# Fitting a helical minibinder to a PemK family regulator

This site on a bacterial PemK family transcriptional regulator poses a mixed chemical problem. Hydrophobic side chains from helices, strands and loops lie beside arginines and exposed backbone groups. A binder has to cover the greasy surface while offering partners to any polar atoms it takes out of water.

Target sequence: MKRGEIRWYIFRSPDKRRPVLILTRNEVIDHLNEIIVVPVTRTIRAITTEVVLTSDDGMPVTCALNFDHVSLAQRDRIRQTLCSLPESRWPEVRRALLVACGFVDQETR

Starting 65-residue minibinder: MLSAAELIRMLRRFERNRIRDPRRARVILKAFEQVFEGAPEYEESSPEDRRRMRALLRRLMRRYQ

Co-folded model of the target and the binder:
Amino acid sequence: MKRGEIRWYIFRSPDKRRPVLILTRNEVIDHLNEIIVVPVTRTIRAITTEVVLTSDDGMPVTCALNFDHVSLAQRDRIRQTLCSLPESRWPEVRRALLVACGFVDQETR
Amino acid sequence: MLSAAELIRMLRRFERNRIRDPRRARVILKAFEQVFEGAPEYEESSPEDRRRMRALLRRLMRRYQ
């Protein structure tokens, strides 16, 4: 498991799964039972706390990372890798995370 | 990512904003520990700034336990 992977995550029950982006840094990820993740949603609102992903990013359909729902995921519920976030997308991911956590004001743009 | 000094400023802003949902606050604080801490910019920061950031983070985490 590495930061930047988009993996299937089983939430609530085994038949309910959603892709999540792994955010926890590689230096600690192997020692933690709870991993910081951002879920993927198909409902795209095109706001500053979303990053839209397409087939160019390795996703099977157009979708969005929803940083307003950044959360702690149980390691044993994180399953197979779908793809890895391209390195070029990280500035957008970093910005969306900072805005969603209240560290950067949306108005400063 | 962010230097220790930048993280200190952001933790101060987080403290001023007074997040109402303690579950949300814990997630945000854990993100500091697991996502931002340890980045090259952070590791290149002075030992004093890194110590100050960790102390502030631990204090805030205790508040939202």

Structures and outcomes here are computed rather than measured, with each effect drawn from a comparison of predicted interfaces.

Target residues are labelled "target"; all others belong to the binder. At the start, helix 1 sets M10, R13 and F14 against target F103, while helix 2 runs from target V70 and L72 across to target I36, R25 and L97. Each mutant is built on the best design so far, the template, and compared with it.

## M10V, R13N, R24Y and V35Y

This mutant is predicted to be a far weaker hit than the template. In the template, R24 on helix 2 hydrogen-bonds to the backbone of target D68, V70 and A100, a job tyrosine is poorly equipped for. The other mutations shorten two neighbours of target F103 and add bulk beside target L23 and I36. No reliable pose emerges, so the damage cannot be traced to one change.

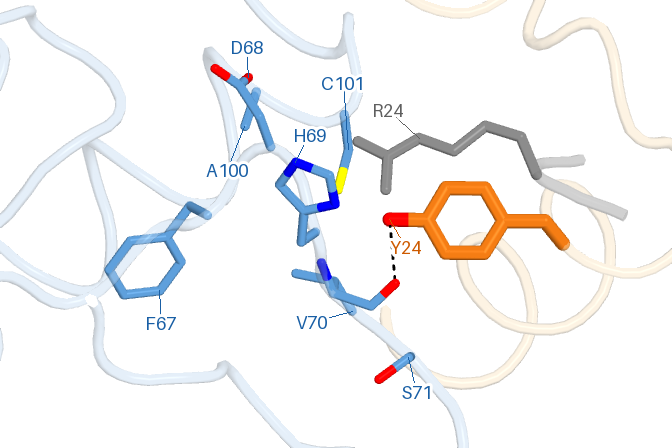
R24Y, with the old side chain gray, the new one orange, and target residues including D68, V70 and A100 blue. The close-ups each come from a single predicted structure, whose polar contacts are dashed; some don't hold up in repeat predictions, and the text doesn't count them.

## M1F, L2D, F36A and E37R

Relative to the template, these mutations seem to strongly disfavor the modelled complex, whose pose becomes uncertain. Beforehand, M1 rests on target W90 and R94, and F36 covers target L97 and L98. Losing that ring could be costly, as could placing aspartate near target L98 or arginine near target R25.

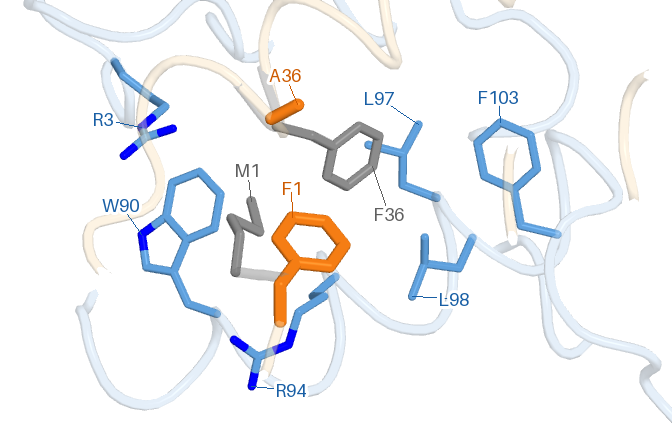
M1F and F36A laid onto the template's pose, with target W90, R94, L97 and L98.

## L2R, V27L, Q34R and F36D

The computed call is far worse, with no dependable placement of the binder. The original Q34 hydrogen-bonds to target T24 and fits against target L32 and I36, where arginine may be too long. F36D also offers a carboxylate to a pair of target leucines. Either could hurt, but neither is isolated.

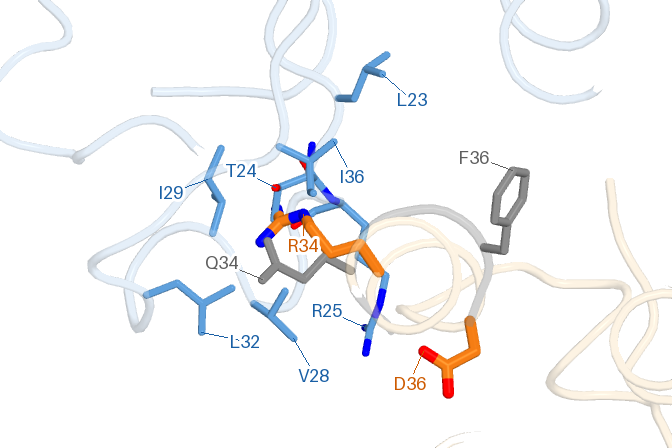
Q34R and F36D laid onto the template's pose, with target T24, R25, L32 and I36.

## M10V

The binder with M10V alone is a weaker predicted hit. Methionine reaches from helix 1 to both target L98 and F103, whereas valine keeps only the latter contact. The likely lesson is reach: a long, flexible side chain bridges two hydrophobic residues that a short, branched one cannot.

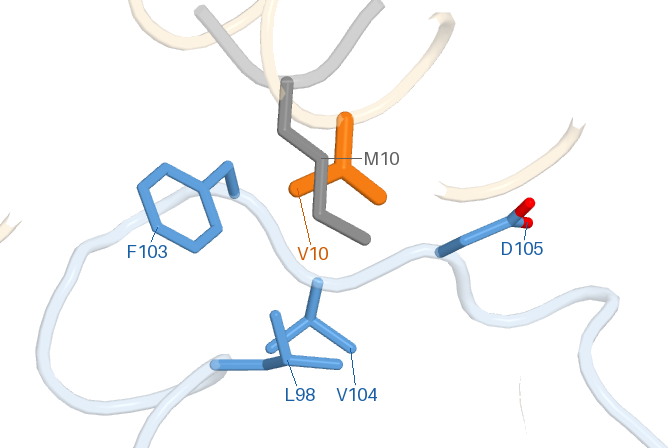
M10V beside target L98 and F103.

## R13N and F36Q

This pair is predicted to strongly disfavor complex formation. R13 lies against target F103, bonds to the backbone of target G102 and pairs with target D105; asparagine only grazes target G102. Q36, meanwhile, gives up target L97 and L98. Both helices lose contacts, and their shares of the penalty are unknown.

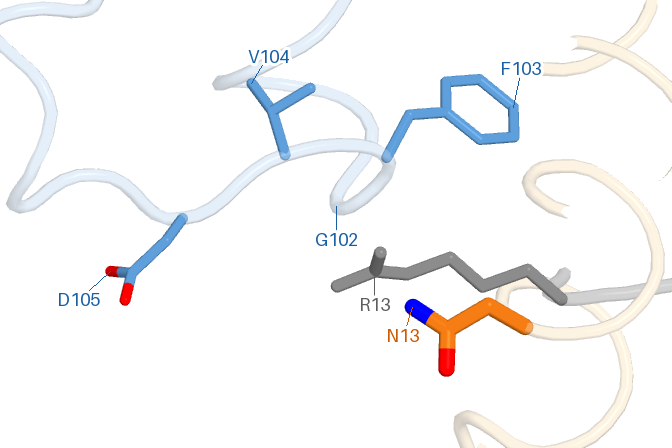
R13N near target G102, F103 and D105.

## F14W, V27I, Q34F and V35W

Here the prediction is far worse, and no trustworthy pose remains. Every mutation enlarges a residue already in contact. Phenylalanine cannot make the Q34 side-chain bond to target T24, and tryptophan may not fit where V35 meets target L23 and I36. Crowding is plausible, though unconfirmed.

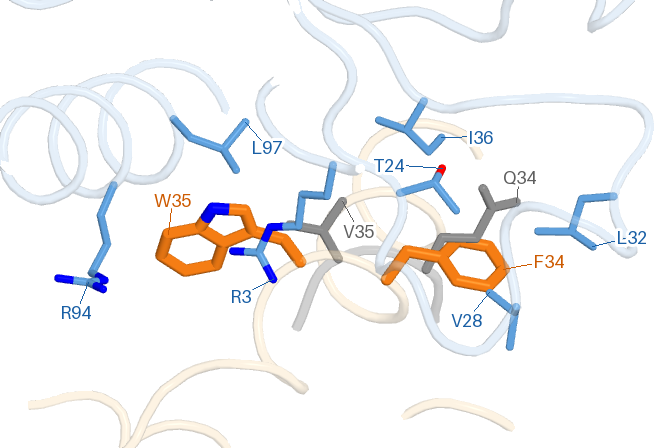
Q34F and V35W with target T24, L32, I36 and L97.

## L2I, M10G, R13G and F14L

This mutant models as a far weaker hit. In a shifted pose, I2 near the N terminus gains target R95 and L98, and L14 still meets target F103. The glycines, however, surrender nearly all the contacts of M10 and R13. Glycine also tends to destabilize helices, which may add to the cost.

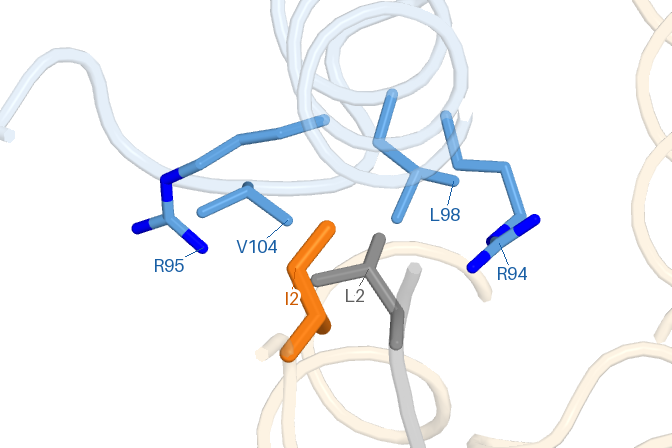
L2I near target R95 and L98, with the old binder laid onto the new pose.

## F14L, R24H, F32L and E37L

Together these appear to strongly disfavor the predicted complex. H24 just brushes target D68, losing arginine's backbone bonds, and L14 leaves target F103. The binder shifts, with L32 moving onto target L97, L98 and C101, and L37 against target R25. The new packing apparently cannot repay those losses.

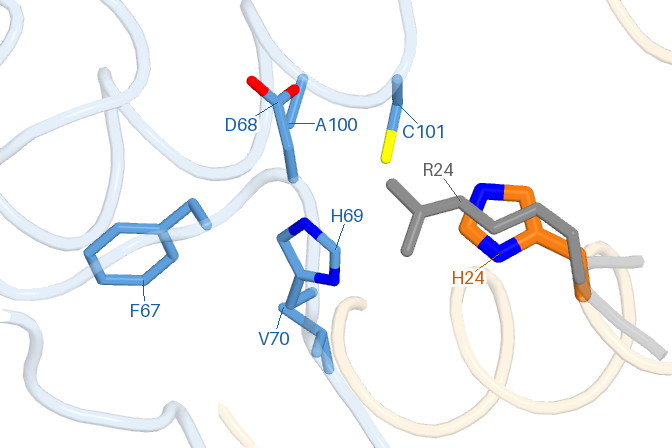
R24H with target D68, V70 and A100.

## N17R and R52E

The computed call is better, and both mutations enter the template. N17 on helix 1 hardly reaches target G102, while arginine donates a hydrogen bond to the backbone of target C101. That residue ends a helix, where free carbonyls typically welcome a positive donor. Position 52, on helix 4, has no lasting contact before or after, so R17 is the likelier contributor.

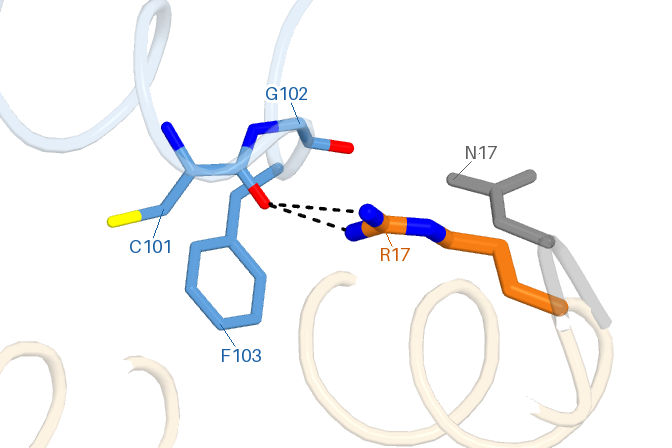
N17R beside target C101, G102 and F103.

## R17I

The binder with R17I is predicted to be a weaker hit than the new template. Isoleucine has no side-chain donor, so the bond to target C101 disappears, with no steady packing in its place. Q34 recovers its bond to target T24, apparently without making up the difference.

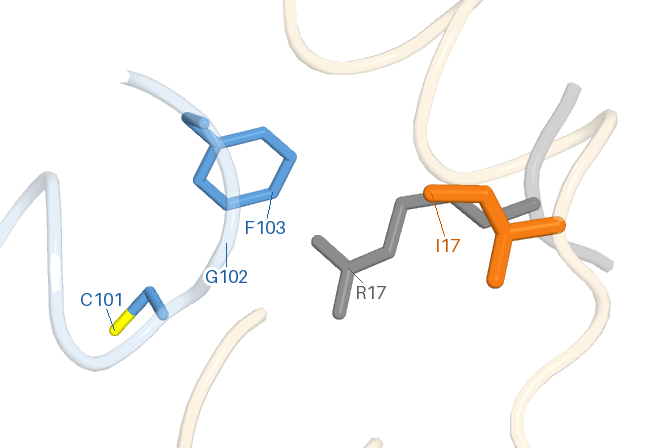
R17I beside target C101, G102 and F103.

## R17N

Restoring asparagine seems to disfavor the modelled complex. N17 does find a backbone bond, but to target G102 instead of target C101, and the pose shifts. Since E52 stays, this mutant isolates the benefit of arginine. Its reach or charge probably matters more than simply having a donor.

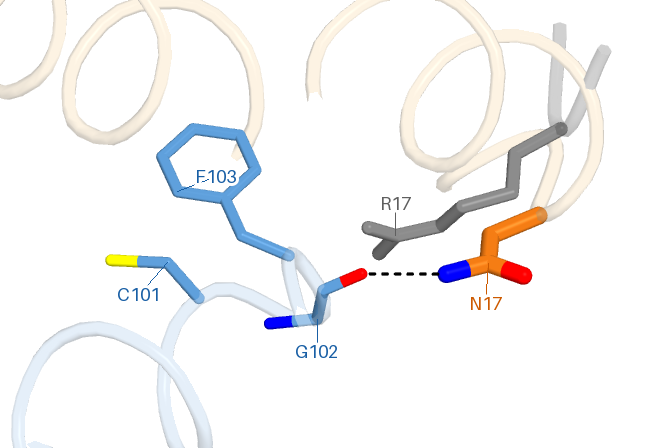
R17N beside target C101, G102 and F103.

## V35M and E37D

The predicted call is about the same, so the template stays. Late in helix 2, methionine retains valine's current contacts with target L97 and L98 but loses target R94. D37 drops backbone bonds to target R3 and R94, yet still touches target R25 and remains near the like charge of target E27. Both swaps conserve chemical character, which may explain the tolerance.

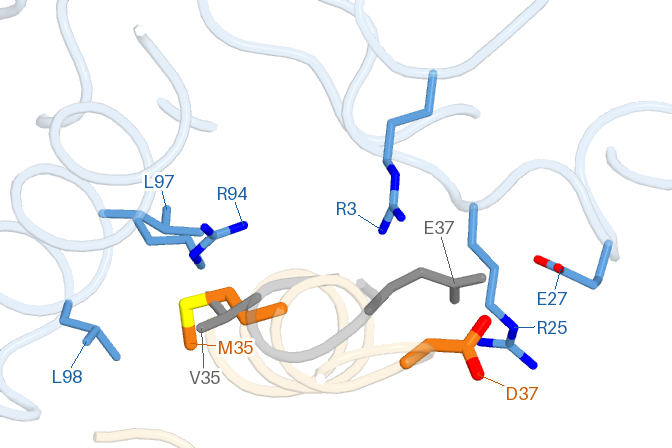
V35M and E37D with target R25, E27, L97 and L98.

## K30R, A39E, Y42F and E44A

This mutant is a stronger predicted hit, and all four mutations carry forward. In the loop after helix 2, E39 forms a salt bridge with target R3 that alanine cannot offer. Position 30 trades target I36 for target L72, while positions 42 and 44 on helix 3 stay off the interface. The charge pair is an attractive explanation, but contacts also return at R13, R24 and Q34, and no mutation is tested alone.

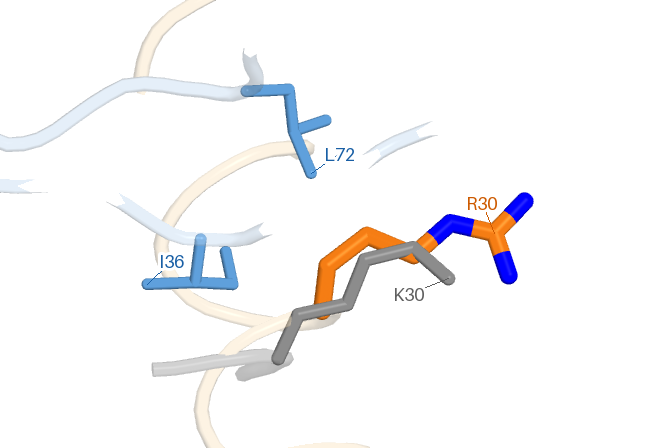
K30R with target I36 and L72.

## R17N, R30K, A31V and E39A

Relative to the template, this set seems to leave predicted complex formation about unchanged, and it is not kept. The bond to target C101 and the bridge to target R3 both vanish, while K30 holds target L72. On helix 2, A31 scarcely meets target I36, but valine settles against target I36 and L97. That packing may offset the polar losses: a neutral result can hide opposing effects.

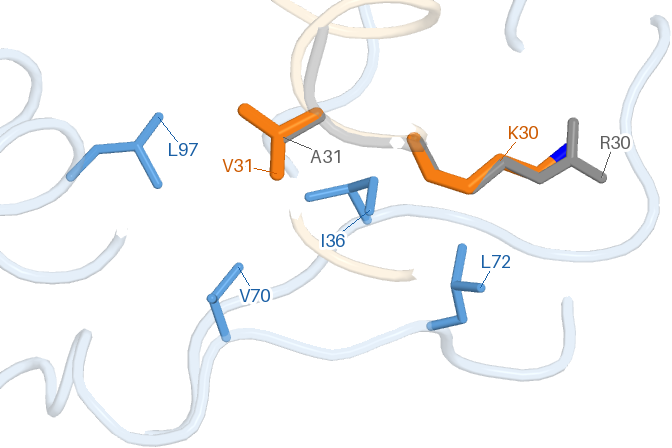
R30K and A31V with target I36, L72 and L97.

## R13E, F14V, V35F and G38Y

The computed verdict is far worse. F35 adds target R3 and W90 while losing target I36, Y38 hydrogen-bonds to target R25, and V14 keeps target F103. E13, however, loses arginine's hold on target G102 and F103. A carboxylate cannot donate to backbone carbonyls and may be repelled by target D105, so it is a reasonable suspect.

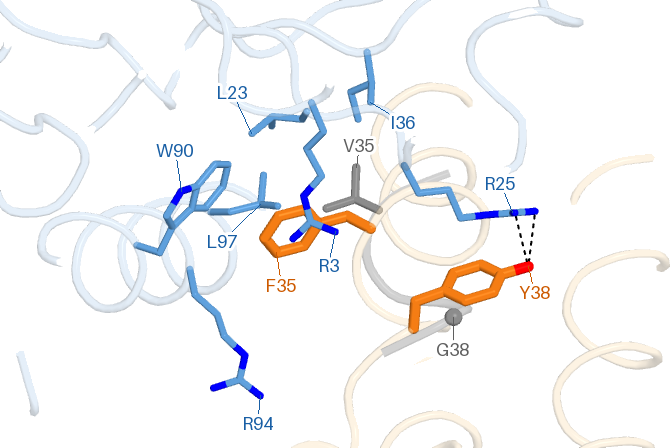
V35F and G38Y with target R3, L23, R25, W90 and L97.

## R13W, R17P, R24Q and E37L

This binder models as a far weaker hit. All three arginines lose their bonds to the target backbone, although W13 still leans on target F103. L37 loses target R25, and the pose shifts. Proline may also distort helix 1, so the missing bonds need not be the whole cause.

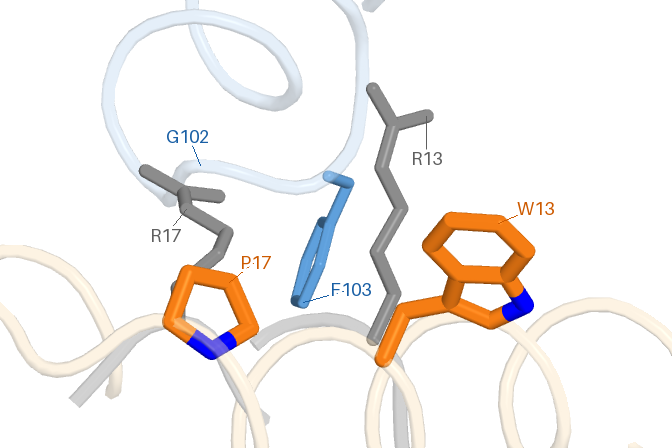
R13W and R17P near target G102 and F103, with the old binder laid onto the new pose.

## A31I

Relative to the template, A31I is predicted to favor complex formation, and it is kept. Where alanine only skims target I36, isoleucine contacts target I36, V70 and L97. It probably fills a hydrophobic gap between the target's strands and helix, consistent with the packing seen for valine. E39 also gains a salt bridge to target R94, while V35 loses target L97 and a backbone bond lapses at each of R13 and E37.

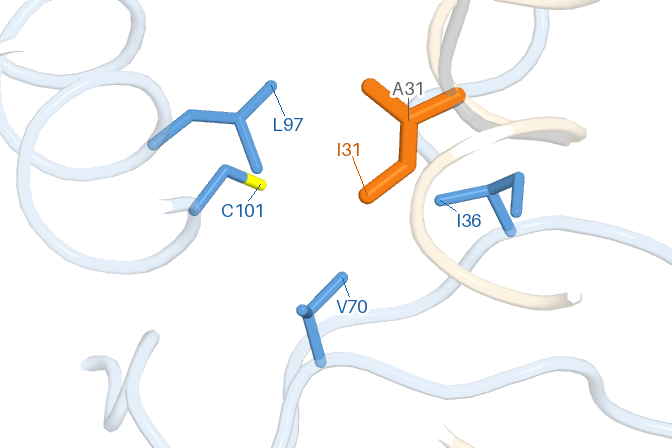
A31I among target I36, V70, L97 and C101.

## What this target wants from a binder

The best design carries N17R, K30R, A31I, A39E, Y42F, E44A and R52E. It is predicted to be far better than the start, with a confidently modelled interface.

Final sequence: MLSAAELIRMLRRFERRRIRDPRRARVILRIFEQVFEGEPEFEASSPEDRREMRALLRRLMRRYQ

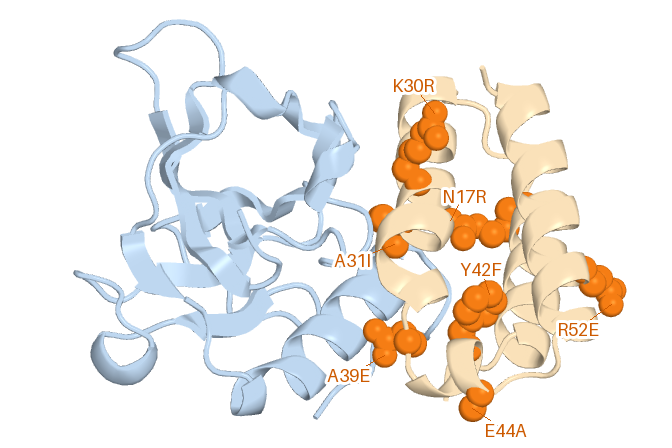
The whole final complex, with the target pale blue, the binder pale orange and side chains that differ from the start as orange spheres.

The predictions favor hydrophobic side chains sized to their space. Single mutations support isoleucine over alanine at 31 and methionine over valine at 10. Around them, F14, I28 and F32 surround target F103, V27 and R30 meet target L72, V35 rests on target L23 and I36, and F36 covers target L97 and L98.

At the polar edges, they favor long donors aimed at the target backbone, most clearly arginine at 17. Support for R13, R24, the Q34 bond to target T24 and an acidic residue at 39 facing target R3 and R94 is less direct, resting on contacts and combined mutations.

They disfavor isoleucine or asparagine at 17, and combinations that remove R13 or R24, make position 36 small or polar, put aromatic rings at 34 or 35, or introduce glycine or proline into helix 1.